Student: The target is a bacterial 2,4-dihydroxyhept-2-ene-1,7-dioic acid aldolase.

Target sequence: MPVSQARVPTAEASRYLKQLCRHWSHKFPVEESGDKGRVPFGEDRICTFEASPDALVMQVATPDPAGLTRLENVVSDHLLRFAFRENLGDITWSRAA

Starting binder: DLSPAENALFDRLFDDVFERLRKAGYDDLAPDYLDEFERLFMEVYPEEGEIYLRIMRARRARQ

The predicted pose of the binder on its target:
Amino acid sequence: MPVSQARVPTAEASRYLKQLCRHWSHKFPVEESGDKGRVPFGEDRICTFEASPDALVMQVATPDPAGLTRLENVVSDHLLRFAFRENLGDITWSRAA
Amino acid sequence: DLSPAENALFDRLFDDVFERLRKAGYDDLAPDYLDEFERLFMEVYPEEGEIYLRIMRARRARQ
């Protein structure tokens, strides 16, 4: 299954993780535990978060490469809105070779 | 540049505007969902929405 990952340097990773998980928990069966979150937008459309003191690591997975691009954009756009108070810069997604 | 009280205010306003979008049935995964979020934010909270959009526009202009 195609996977894409982004590492976003920030001291606020835990707060963004909680905000993103709370936002999507109203529609999807989100799992949040400690510094980790998992948002299943569908059976084969998964986003995960892992917060550390210096970064938020985000991962999206889906079988369809065009769908992977849509998930990257959805997740980036939501994070940038919640993080409007700081300049996160460009979010770069990397796919496994 | 935002105080802790101002940060807490914006968190509550974000929650309220997102709740309004949910009650209106907007698709969270639609390409224009966050454009609708910004439009509704400006409608319901025009002073705070303007602050938010000014910050977001400044960041977009640097990209």
């Amino acid at each position: 299954m195609p996977v894409s990952q982004a590492r976003v340097p920030t001291a606020e990773a835990s707060r963004y993780l909680k905000q993103l998980c709370r936002h999507w928990s109203h529609k999807f069966p989100v799992e949040e535990s400690g510094d980790k979150g998992r948002v299943p937008f569908g059976e084969d459309r998964i986003c995960t978060f892992e917060a550390s003191p210096d970064a938020l690591v985000m991962q999206v997975a889906t079988p369809d490469p065009a769908g992977l691009t849509r998930l990257e954009n959805v997740v980036s756009d939501h994070l940038l809105r919640f993080a409007f108070r700081e300049n996160l810069g460009d979010i770069t997604w990397s796919r496994a070779a | 540049d935002l105080s802790p009280a101002e940060n807490a205010l914006f968190d509550r306003l974000f929650d309220d505007v997102f709740e309004r979008l949910r009650k209106a049935g907007y698709d969270d995964l639609a390409p224009d969902y966050l454009d609708e979020f910004e439009r509704l934010f400006m409608e319901v909270y025009p002073e705070e929405g303007e602050i938010y959009l000014r910050i977001m526009r400044a960041r977009r202009a640097r990209q």

Tutor: All structures and binding outcomes here are computed predictions, not measurements.

Student: What do F14L and D28P do to the starting binder?

Tutor: Predicted affinity is lower. In the binder's first helix, Phe14 lies against the target's Arg81, Phe82 and Phe84, and the smaller leucine no longer reaches Arg81. In the following loop, Asp28 hydrogen-bonds to target His23, Trp24 and His78, whereas proline only rests against Trp24, Lys27 and Phe28. Either loss could be responsible. The starting design remains the template, the best so far, on which the next step builds.

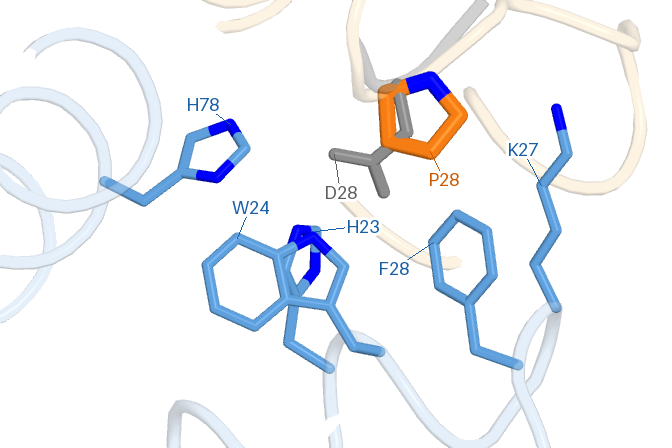
D28P, with the old side chain in gray, the new one in orange, and target His23, Trp24, Lys27, Phe28 and His78 in blue. Only one of the repeated predictions is pictured each time, with dashes for its possible hydrogen bonds; the text follows the consensus of the predictions, so the two can differ.

Student: What about L2F, in the binder's opening loop?

Tutor: Predicted affinity is essentially unchanged. Leucine and phenylalanine both touch target Phe84 and Arg85, so the ring seems to add little. The template keeps Leu2.

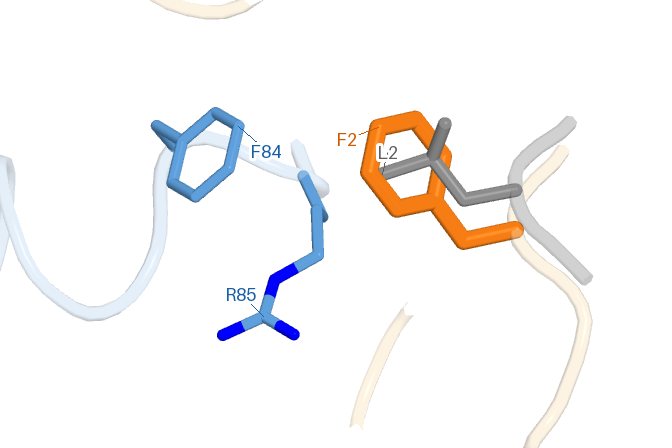
L2F beside target Phe84 and Arg85.

Student: And R59N, in the third helix?

Tutor: This gives much higher predicted affinity. Binder Arg59 hydrogen-bonds to the backbone of target Ala83, Phe84 and Glu86. Asparagine keeps the bond to Phe84, settles against Glu86 and Asn87, and bonds to Asn87 through its own backbone. Elsewhere, binder Asp35 gains a salt bridge to target Arg81, which binder Met56 now touches too. A short, neutral side chain may let the helix fit this target loop more closely. R59N joins the template.

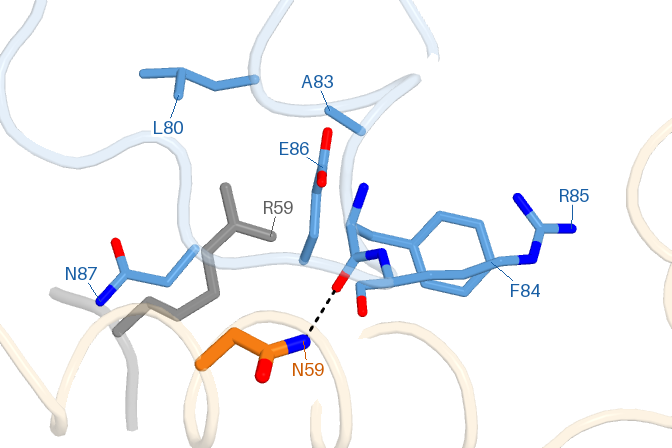
R59N with target Ala83, Phe84, Arg85, Glu86 and Asn87.

Student: How does the step with D28K and E38Q fare?

Tutor: Predicted affinity is much lower, and neither change is kept. Binder Asp28 only grazes the target in this template, and lysine finds a hydrogen bond to the backbone of target His23. In the second helix, neutral Gln38 gives up Glu38's salt bridge to target Arg81, and binder Tyr33 loses target His78. Both changes make the binder more positive, which may suit this arginine-rich site poorly, but their effects cannot be separated.

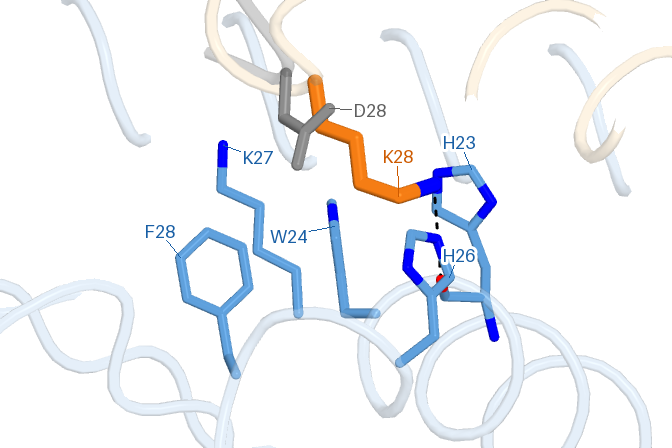
D28K near target His23, Trp24, His26, Lys27 and Phe28.

Student: What happens with F14N and I55V?

Tutor: The pair has much lower predicted affinity, so the template stands. Small, polar Asn14 loses target Phe82 and Phe84 and only brushes Arg81. Val55, in the binder's third helix, still meets target Phe84 and adds Arg85. The missing ring looks the likelier cause, though this step does not isolate it.

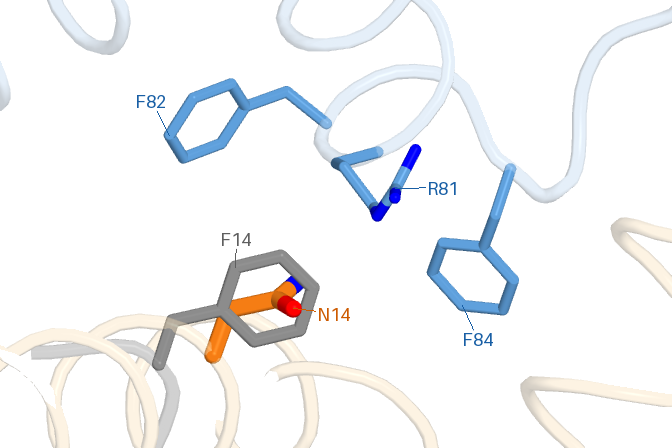
F14N facing target Arg81, Phe82 and Phe84.

Student: And L29Y together with Y33A?

Tutor: Predicted affinity comes out much lower, and both are dropped. In the binder's loop, Leu29 touches target Phe41, while tyrosine also reaches Phe28, Leu71 and Val74. In the second helix, however, Ala33 has no lasting contact where Tyr33 leans on target His78. The wider loop contact may fail to repay that loss, or the bulkier loop residue may itself be unhelpful.

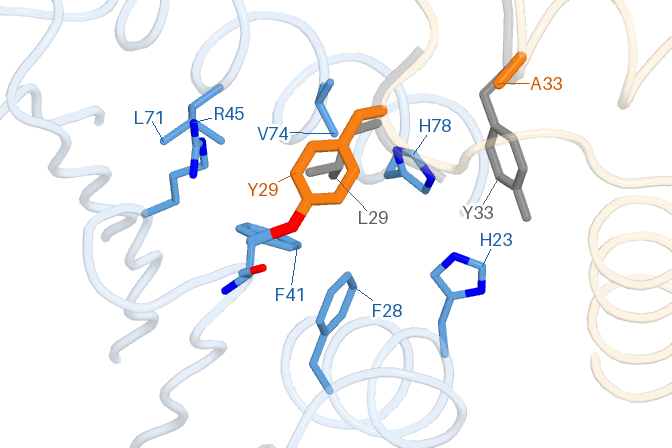
L29Y and Y33A among target Phe28, Phe41, Leu71, Val74 and His78.

Student: What of L29I with Y52R?

Tutor: Again predicted affinity is much lower, leaving the template as it is. Binder Ile29 meets target Phe41 just as leucine does. In the third helix, Arg52 keeps tyrosine's contact with target Phe84 and hydrogen-bonds to the backbone of target Arg81, but brings a positive charge close to that arginine. Binder Asp35 and Met56 both lose hold of Arg81. Repulsion is a plausible explanation, though untested alone.

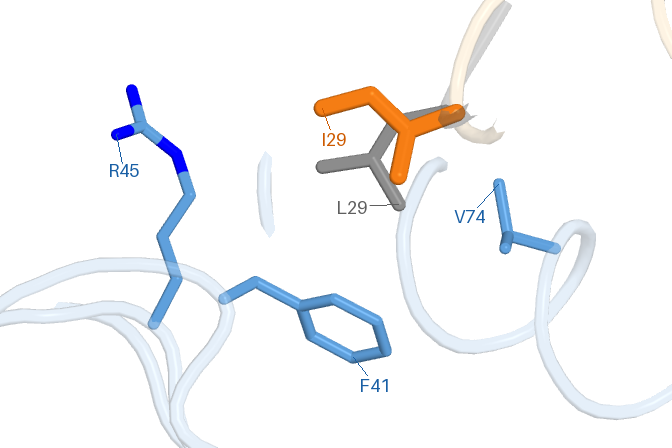
L29I beside target Phe41, Arg45 and Val74.

Student: What does F18L do in the first helix?

Tutor: It makes predicted affinity much lower. Binder Phe18 spans target His23 and Phe82, whereas leucine reaches only His23, and binder Met56 also slips off target Arg81. A broad, flat ring probably bridges these aromatic neighbours better than a branched chain can. Phe18 stays.

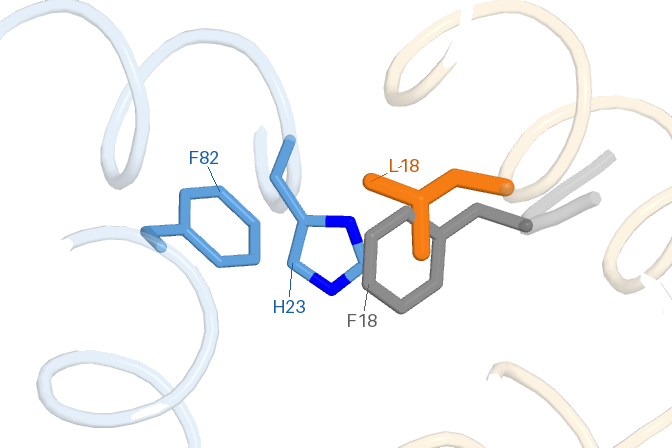
F18L with target His23 and Phe82.

Student: How about F14W and N59E?

Tutor: Predicted affinity is much lower than the template's, so neither carries forward. Binder Trp14 touches the same target residues as phenylalanine. Binder Glu59 keeps the backbone bond to target Asn87 but loses the hydrogen bond to Phe84's backbone, and lies against Arg85 and Glu86. That lost bond, an acid beside Glu86, or tryptophan's bulk could each contribute.

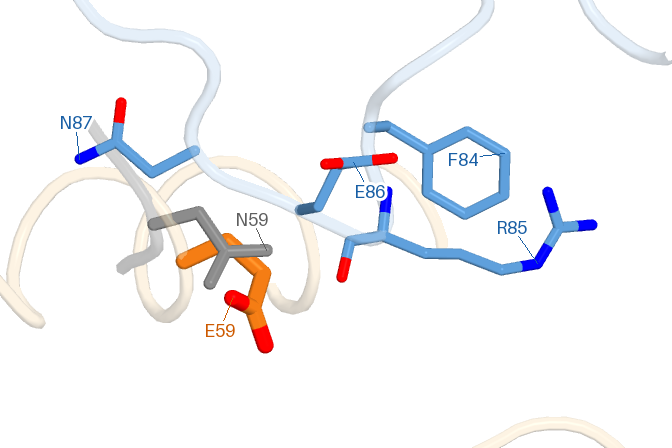
N59E along target Phe84, Arg85, Glu86 and Asn87.

Student: And L34K, in the second helix?

Tutor: Predicted affinity stays about level. Binder Leu34 sits against target Asp77, His78 and Arg81, and lysine retains only Asp77. Salt bridges from binder Asp35 and Glu38 to target Arg81 disappear, as does that from binder Asp11 to target Arg15. New contacts may compensate, including a salt bridge from binder Asp27 to target Lys27. The template keeps Leu34.

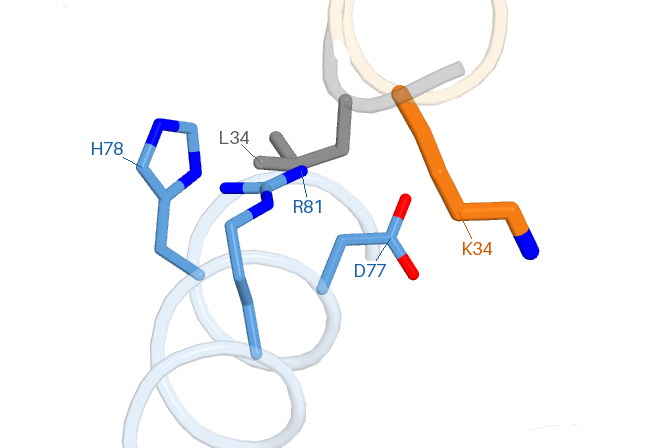
L34K next to target Asp77, His78 and Arg81.

Student: What if L34D comes with F14M?

Tutor: Then predicted affinity is much lower, and the template holds. Binder Asp34 forms a salt bridge with target Arg81, but loses His78 and sits near the like-charged Asp77. Binder Met14 keeps target Phe82 and Phe84 while losing Arg81, as leucine does there. Charge repulsion and the missing ring are both candidates.

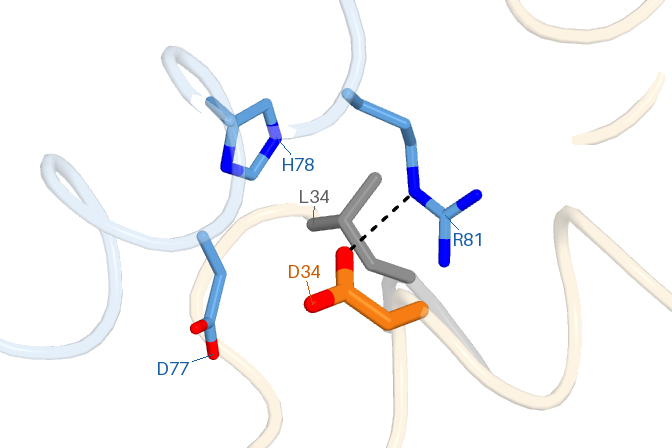
L34D next to target Asp77, His78 and Arg81.

Student: What do I55V and R60V do in the third helix?

Tutor: They give lower predicted affinity and are not kept. Binder Val55 still touches target Phe84. Val60 removes a positive charge near target Arg81 but makes no stable contact, and binder Asn59 loses its backbone bond to target Asn87. Easing repulsion ought to help, so the contacts do not clearly explain this result.

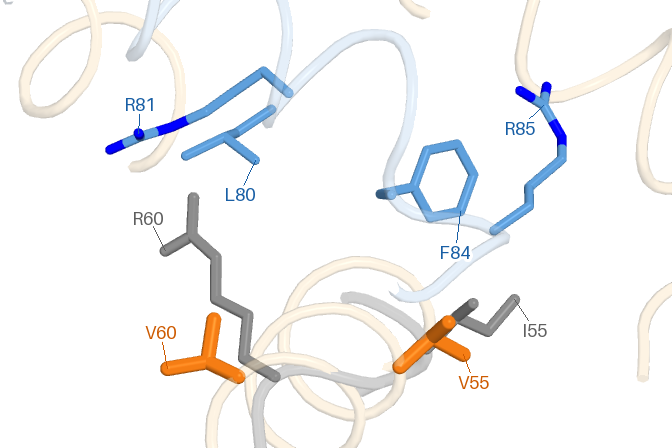
I55V and R60V with target Leu80, Arg81, Phe84 and Arg85.

Student: What about D1P and E38D?

Tutor: Predicted affinity is much higher. The binder's first residue has no lasting target contact as either aspartate or proline. Binder Asp38 keeps the salt bridge to target Arg81 and now also nestles against it, although binder Asn59 loses its backbone bond to target Asn87. The shorter acid may hold Arg81 more snugly, but proline could act indirectly, so neither earns sole credit. Both join R59N in the template.

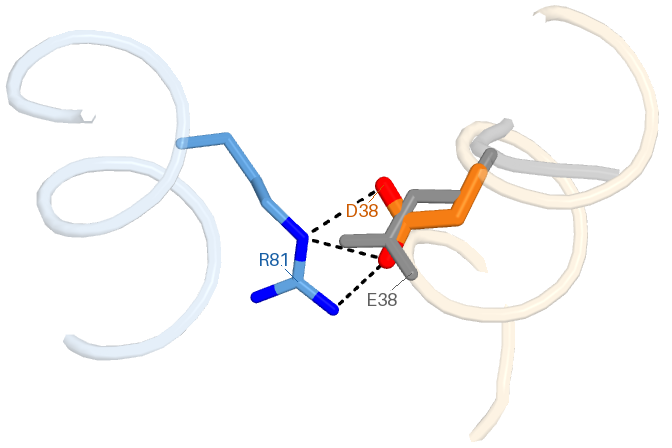
E38D beside target Arg81.

Student: What does F14N do on its own?

Tutor: Against the new template, predicted affinity is much lower. Binder Asn14 hydrogen-bonds to the backbone of target Arg81 but gives up the ring's fit against Arg81, Phe82 and Phe84. Binder Asp35 also loses its salt bridge to Arg81. This change alone is enough to do harm, suggesting that a polar bond cannot replace the buried ring. Phe14 stays.

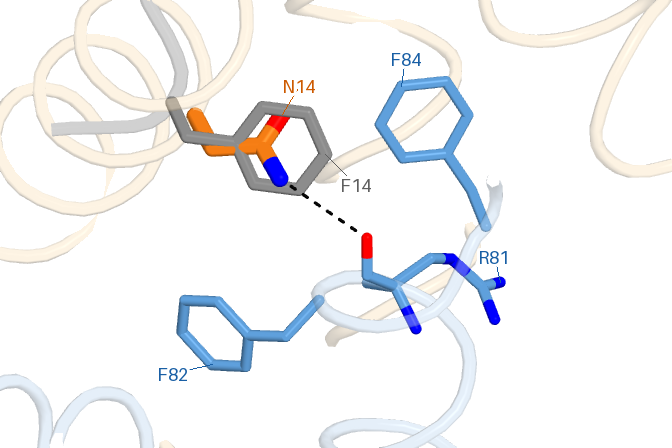
F14N with target Arg81, Phe82 and Phe84.

Student: And F18V?

Tutor: Much lower predicted affinity follows, so it is dropped. Like leucine, binder Val18 touches target His23 but misses Phe82, and binder Asp35 and Asp38 loosen their hold on target Arg81. Valine is probably too short to fill the ring's space.

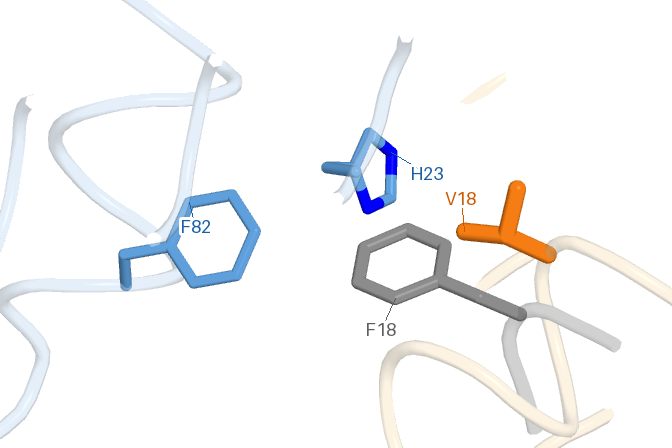
F18V facing target His23 and Phe82.

Student: How does F18T compare with the template?

Tutor: Its predicted affinity is much lower too, and the template is retained. Binder Thr18 touches and hydrogen-bonds to target His23, yet leaves Phe82, and binder Asp35 loses its salt bridge to target Arg81. Every replacement tried here loses Phe82, which suggests that this contact matters.

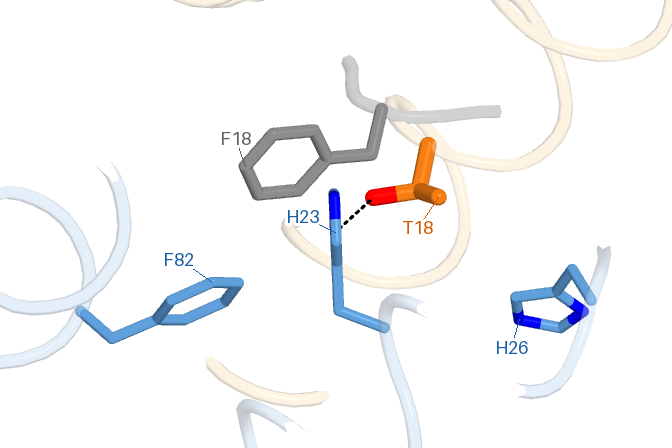
F18T near target His23, His26 and Phe82.

Student: Which design is best overall?

Tutor: The one carrying D1P, E38D and R59N, with a confidently modelled interface and much higher predicted affinity than the start.

Final binder: PLSPAENALFDRLFDDVFERLRKAGYDDLAPDYLDEFDRLFMEVYPEEGEIYLRIMRANRARQ

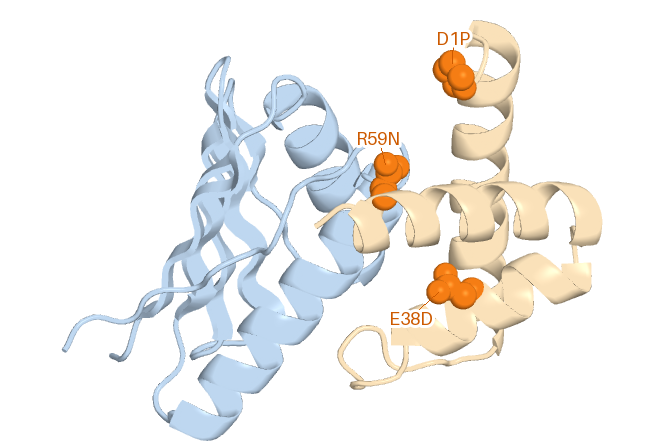
The whole final complex, with the target in pale blue, the binder in pale orange, and the D1P, E38D and R59N side chains as orange spheres.

Student: So what does this target want from a binder?

Tutor: The predictions favor phenylalanine at binder positions 14 and 18, covering target His23, Arg81, Phe82 and Phe84, and a short, neutral asparagine at 59 that bonds to the target backbone around Phe84. Single changes support each of these. Binder Leu2, Phe10, Tyr52, Ile55 and Met56 complete a largely hydrophobic enclosure for target Phe84.

Less certainly, since the evidence comes from paired changes, they favor aspartate at binder position 38 facing target Arg81, tyrosine at 33 against target His78, and a hydrogen-bonding aspartate at 28. Binder positions 2 and 34 tolerate phenylalanine and lysine respectively, without gain.

The predictions argue against smaller or polar side chains at 14 and 18 and, more tentatively, against adding positive charge beside target Arg81 or negative charge beside target Asp77 and Glu86.